# Editing a nanobody against a bacterial SCP orthologue domain

The target is an SCP orthologue domain-containing protein from Actinomycetota, and the sequence used here may be just one domain of it.

Target sequence: MAARRSIDPAKTRAAVSSLAEWLRDPGRRPEPGRSELGDAVRLTARTLAAVAPGSSVEVRVPPFVAVQCISGPEHRRGNPPNVVETDARTWLLLATGLQTVTDAAATGALQLSGSRAGEIGQWLPLVAIDGG

Starting nanobody (VHH): QVQLVESGGGSVQPGESLRLSCQASGRTIDNWVLAWYRQAPGKQRELVARILFFDIAHYGDSAWGRFTISRDNTRNTVYLQMTSLNVEDTAVYYCNGLDVGSEDGDPNEEYWGRGTQVTVSS

The site joins three parts of the target. The first is the N-terminal loop, Ala2 to Ile7, followed by helical Pro9, Ala10 and Arg13. The second is a helix carrying Thr47, Ala50 and Val51, with Pro53 just beyond it. The third runs from helical Gln122 and Trp123 into a loop, Leu124 to Ala128.

All structures and binding outcomes here are computed, not measured. Numbering is sequential along each chain, with no antibody scheme. Each trial edits the binder and is compared with the baseline, the best design so far.

## Trial 1: p.Leu52Val

What happens to binding if we go with p.Leu52Val? It is predicted to weaken. Leu52, in CDR2, rests against target Val51 and Leu126, whereas valine holds no consistent contact. Valine is also hydrophobic but one carbon shorter, so reach is probably what it lacks. The baseline keeps leucine.

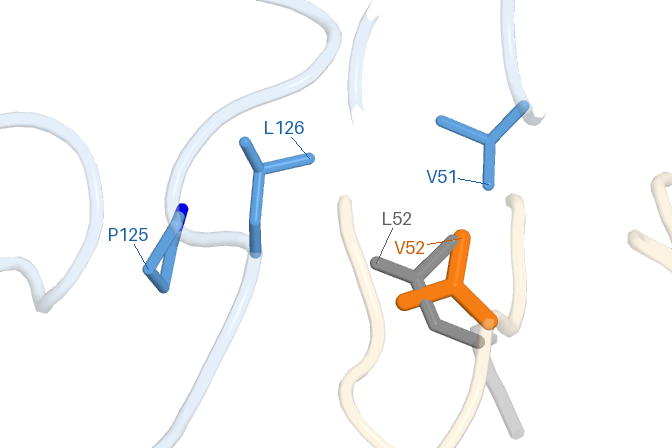
The p.Leu52Val edit beside target Val51, Pro125 and Leu126, with the old side chain gray, the new one orange and target residues blue. These views use one predicted model apiece and draw its polar contacts as dashes; the description keeps to bonds found in a majority of the models.

## Trial 2: p.Leu98Val

Does p.Leu98Val improve or worsen binding? It worsens it in the model. Leu98, in CDR3, lies against target Val51 and Pro53, and valine keeps hold of neither. Binder Asn108 gains a hydrogen bond to the backbone of target Ala50, while binder Arg50 loses its bond to the backbone of target Gln122. The shorter side chain likely leaves a hydrophobic patch uncovered, and the edit is dropped.

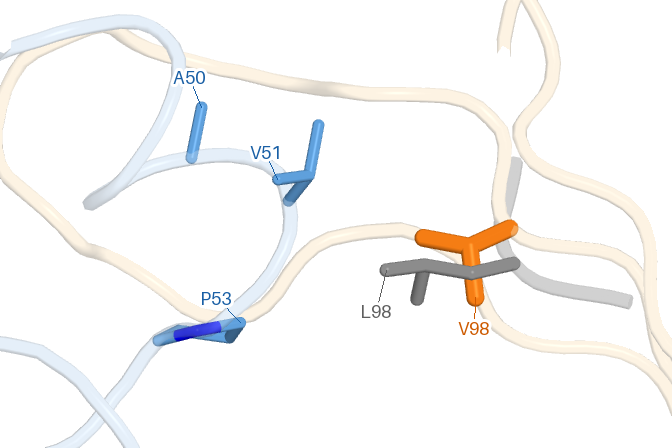
The p.Leu98Val edit with target Ala50, Val51 and Pro53.

## Trial 3: p.His58Tyr

Does the p.His58Tyr variant lose affinity for the target? Yes, a large loss is predicted. His58, in CDR2, hydrogen-bonds to the backbone of target Gln122 and Pro125 while touching Trp123 and Leu124. With tyrosine, the model finds no reliable placement for the binder. The longer side chain plausibly cannot put a donor where histidine's compact ring does. Histidine stays.

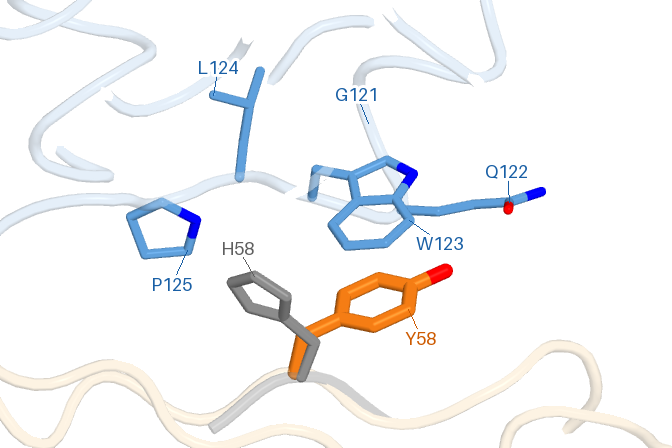
The p.His58Tyr edit beside target Gly121 through Pro125.

## Trial 4: p.Arg50Asn

Can p.Arg50Asn out-bind the baseline? No, it is predicted to fall short. Binder Arg50, in CDR2, leans on target Trp123 and hydrogen-bonds to the backbone of Gln122. Asparagine keeps the Trp123 contact but seems too short for the bond. Binder His58 also shifts: it now only rests against target Gln122 and bonds to the backbone of Leu124 instead. Arginine is retained.

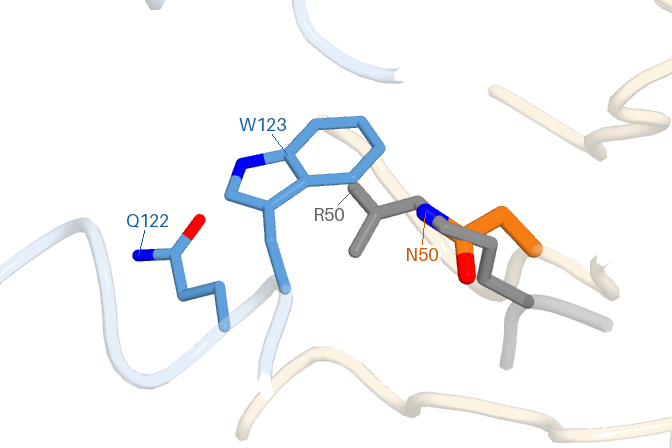
The p.Arg50Asn edit with target Gln122 and Trp123.

## Trial 5: p.His58Leu

Is p.His58Leu worth making? Probably not; binding is predicted to fall sharply. In place of histidine's contacts along target Gln122 to Pro125, there is no trustworthy bound arrangement. A leucine side chain cannot hydrogen-bond at all. Together with tyrosine, this suggests that the position needs a donor of the right size and geometry. The baseline is unchanged.

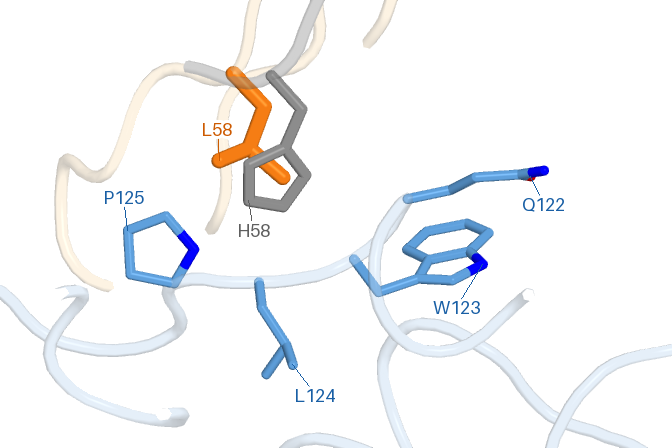
The p.His58Leu edit beside target Gln122, Trp123, Leu124 and Pro125.

## Trial 6: p.Val33Thr and p.Phe53Leu

What happens if we combine p.Val33Thr and p.Phe53Leu? Predicted binding gets weaker. Val33, in CDR1, sits against target Val51, which the more polar threonine only grazes. In CDR2, Phe53 covers target Ile7, Pro9 and Val51, while leucine misses Pro9.

Elsewhere, binder Leu52 picks up target Trp123 and binder Phe54 picks up Thr12. Binder Arg50 loses its bond to target Gln122, and binder Val100 leaves Ile7. Looser hydrophobic packing may explain the decline, but neither edit can be singled out, and neither is kept.

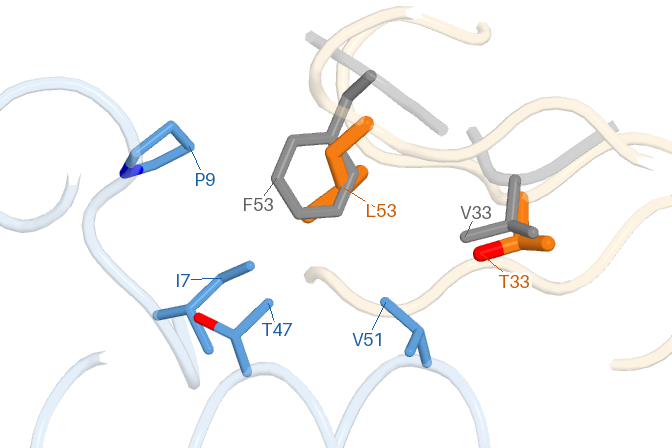
The p.Val33Thr and p.Phe53Leu edits with target Ile7, Pro9, Thr47 and Val51.

## Trial 7: p.Val100Phe

Does p.Val100Phe improve or worsen binding? It worsens it greatly, by prediction. Val100, in CDR3, fits against target Ile7 and Ala50, but the phenylalanine variant cannot be placed with confidence. The space probably suits a small hydrophobic group and is too tight for a ring. Valine remains.

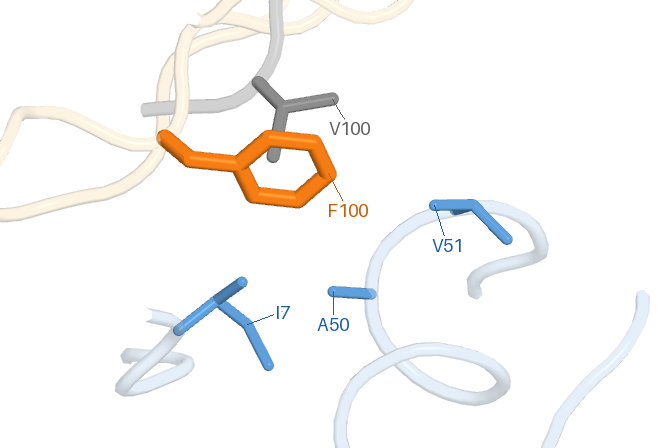
The p.Val100Phe edit with target Ile7, Ala50 and Val51.

## Trial 8: p.Ser102Thr

Does the p.Ser102Thr variant lose affinity? No, it is predicted to gain affinity. Serine and threonine at this CDR3 position both just brush target Ser6, so the contacts do not explain the gain. Threonine's branched side chain might steady the loop, though that is conjecture. This variant becomes the baseline.

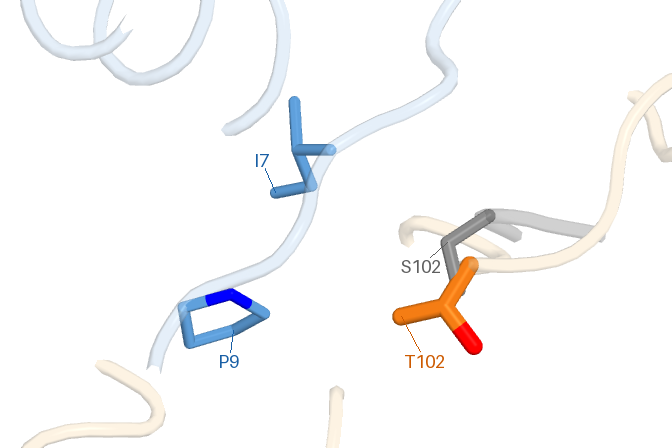
The p.Ser102Thr edit with target Ile7 and Pro9.

## Trial 9: p.Val33Phe

Can p.Val33Phe out-bind the baseline? No, it falls far short in the model. Valine's contact with target Val51 gives way to a complex with no dependable orientation. Binder residues 52, 53 and 98 also gather around target Val51, so an added ring would likely crowd the area. The edit is discarded.

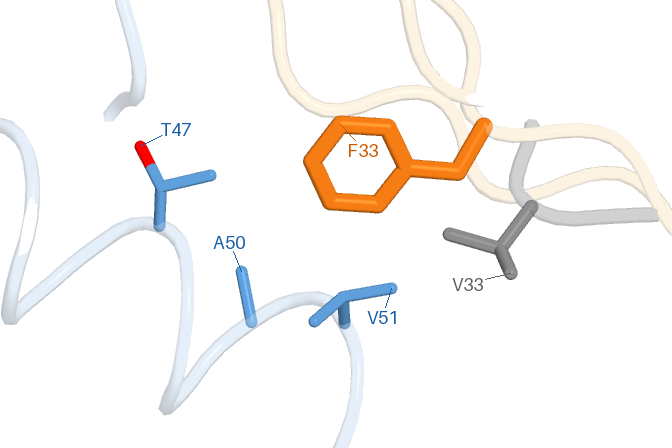
The p.Val33Phe edit with target Thr47, Ala50 and Val51.

## Trial 10: p.Ile56Tyr

Is p.Ile56Tyr worth making? Probably not; a steep drop in binding is expected. Ile56, in CDR2, lies along target Pro125, Val127 and Ala128, a nonpolar stretch well suited to an aliphatic side chain. With tyrosine, the model cannot settle on a binding position, perhaps because the ring is too bulky. Isoleucine stays.

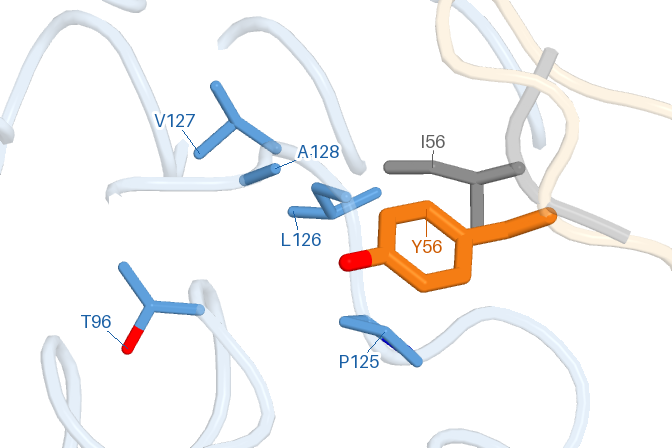
The p.Ile56Tyr edit with target Thr96 and Pro125 through Ala128.

## Trial 11: p.Phe53Trp and p.Asp104Glu

What happens if we go with p.Phe53Trp and p.Asp104Glu together? Predicted binding improves. Tryptophan meets the same target residues as phenylalanine, Ile7, Pro9 and Val51, with a broader ring. In CDR3, Asp104 has no lasting contact, whereas the longer glutamate reaches target Arg4 and Arg5, whose positive charge suits an acid. This trial alone cannot divide the credit. Both edits join Thr102 in the baseline.

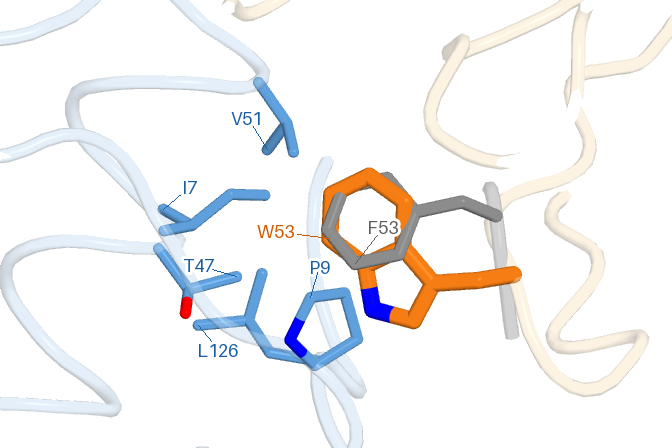
The p.Phe53Trp edit with target Ile7, Pro9, Thr47, Val51 and Leu126.

## Trial 12: p.Trp53Met

Does p.Trp53Met improve or worsen binding? Neither; it looks neutral in the model. Methionine keeps target Ile7 and Val51 but gives up Pro9. Binder Phe54 trades target Ala10 for Thr12 and Val127, and binder Ile56 adds Leu126. These adjustments may compensate, and the tie suggests that neither a ring nor the Pro9 contact is essential at position 53. The baseline keeps tryptophan.

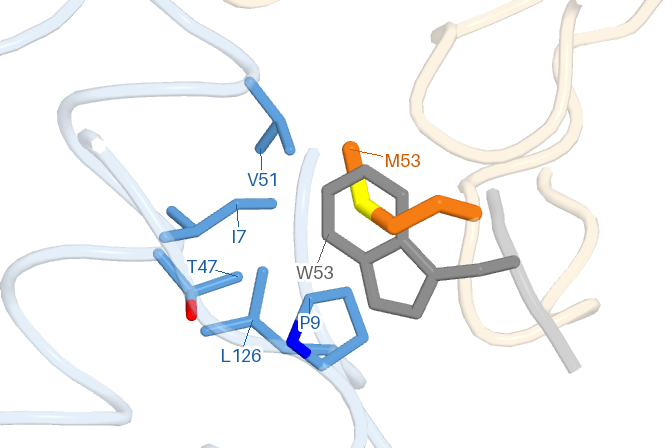
The p.Trp53Met edit with target Ile7, Pro9, Thr47, Val51 and Leu126.

## Trial 13: p.Trp53Phe

Does the p.Trp53Phe variant lose affinity? Yes, predicted affinity is lost. Both rings touch target Ile7, Pro9 and Val51, so the contacts alone do not account for it. Because binder Glu104 is still present, this reversal shows that tryptophan itself helps the prediction. Size cannot be the whole reason, since methionine ties; a broad ring and a flexible chain may each fit better than phenylalanine. Trp53 stays.

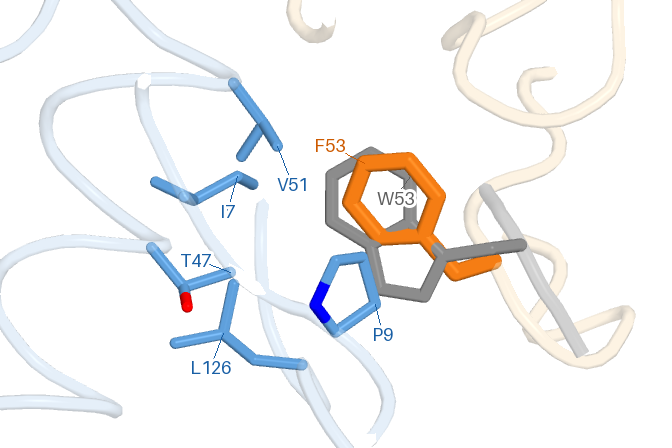
The p.Trp53Phe edit with target Ile7, Pro9, Thr47, Val51 and Leu126.

## Trial 14: p.Leu52Arg

Can p.Leu52Arg out-bind the baseline? No, it is predicted to fall well behind. Leucine bridges target Val51 and Leu126, while arginine yields no convincing complex. Arginine has the length that valine lacks, but would presumably bury a charge between hydrophobic residues. The position appears to need both reach and nonpolar character, and leucine is kept.

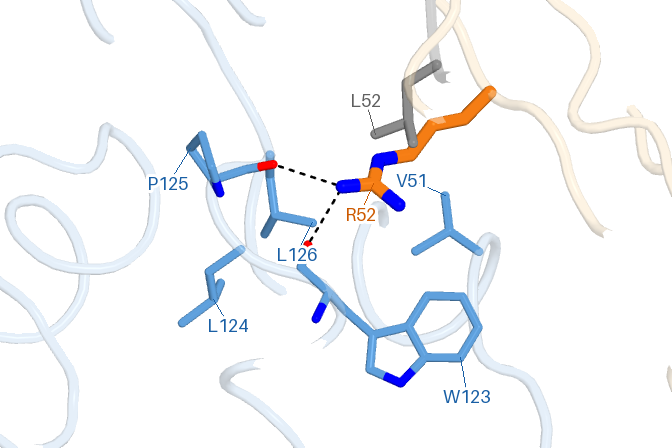
The p.Leu52Arg edit with target Val51 and Trp123 through Leu126.

## Trial 15: p.Asn108Pro

Is p.Asn108Pro worth making? Probably, yes. A gain in binding is predicted. Asn108, in CDR3, only skims target Ala50 and Pro53, whereas proline settles against Pro53. Its nonpolar ring likely suits that surface better than an amide does, and it may also stiffen the loop. The edit enters the baseline.

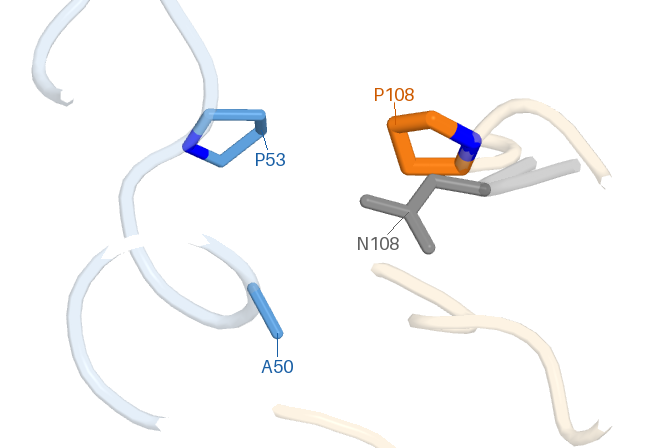
The p.Asn108Pro edit with target Ala50 and Pro53.

## Trial 16: p.Ile56Phe and p.Glu104Asp

What happens if we pair p.Ile56Phe with p.Glu104Asp? Predicted binding gets much weaker. In the baseline, Ile56 rests on target Pro125 and Val127. Glu104 lies against target Arg4 and Arg5, forming a salt bridge with Arg5 and hydrogen bonds to its backbone, including one from its own main chain. The variant has no credible placement.

The shorter aspartate may reach Arg5 poorly, yet earlier baselines carry it and still dock. The ring at 56 is the likelier culprit, given the tyrosine result, but the edits are not separated here. Neither is kept.

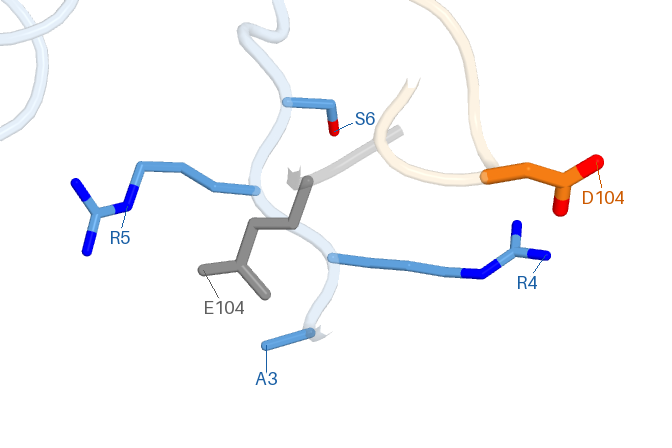
The p.Glu104Asp edit, with the variant laid onto the earlier design's pose, beside target Ala3, Arg4, Arg5 and Ser6.

## The overall best design

The best design comes from trial 15 and carries p.Phe53Trp, p.Ser102Thr, p.Asp104Glu and p.Asn108Pro. It is predicted to bind far better than the starting nanobody, and its interface is modelled with confidence.

Final sequence: QVQLVESGGGSVQPGESLRLSCQASGRTIDNWVLAWYRQAPGKQRELVARILWFDIAHYGDSAWGRFTISRDNTRNTVYLQMTSLNVEDTAVYYCNGLDVGTEEGDPPEEYWGRGTQVTVSS

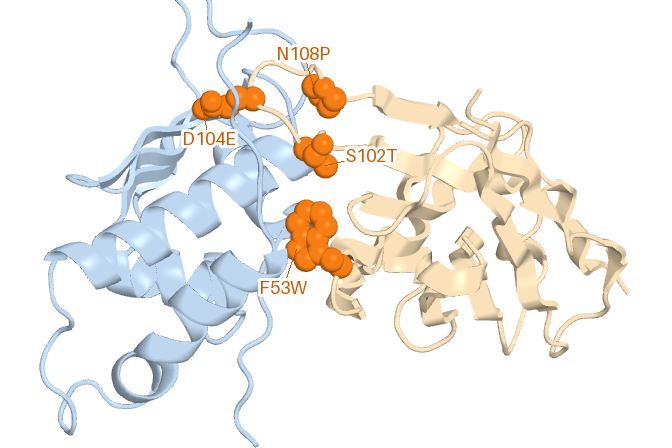
The whole final complex, with the target pale blue, the binder pale orange and side chains that differ from the start as orange spheres.

## What this target wants from a binder

The predictions favor closely fitted hydrophobic side chains around target Val51: a small valine at binder position 33 and leucines at 52 and 98. Binder Val100 and Ile56 extend this surface to target Ile7 and Pro125 respectively, and binder Pro108 covers target Pro53. At binder position 53, tryptophan is favored over phenylalanine, with methionine about as good. Binder Phe54, never edited, covers target Pro9, Ala10 and Arg13.

Along the target backbone from Gln122 to Pro125, the predictions favor binder Arg50 and His58, which combine hydrogen bonding with packing on target Trp123. At the target's N-terminus, the final model has binder Glu103 and Glu104 forming salt bridges with Arg4 and Arg5 respectively, though neither acid is tested alone. Threonine is favored at binder position 102, which ends up with a backbone hydrogen bond to target Ser6.

In the binder, the predictions argue against aromatic rings at 33, 56 and 100, shorter side chains at 50, 52 and 98, a positive charge at 52, and tyrosine or leucine in place of His58.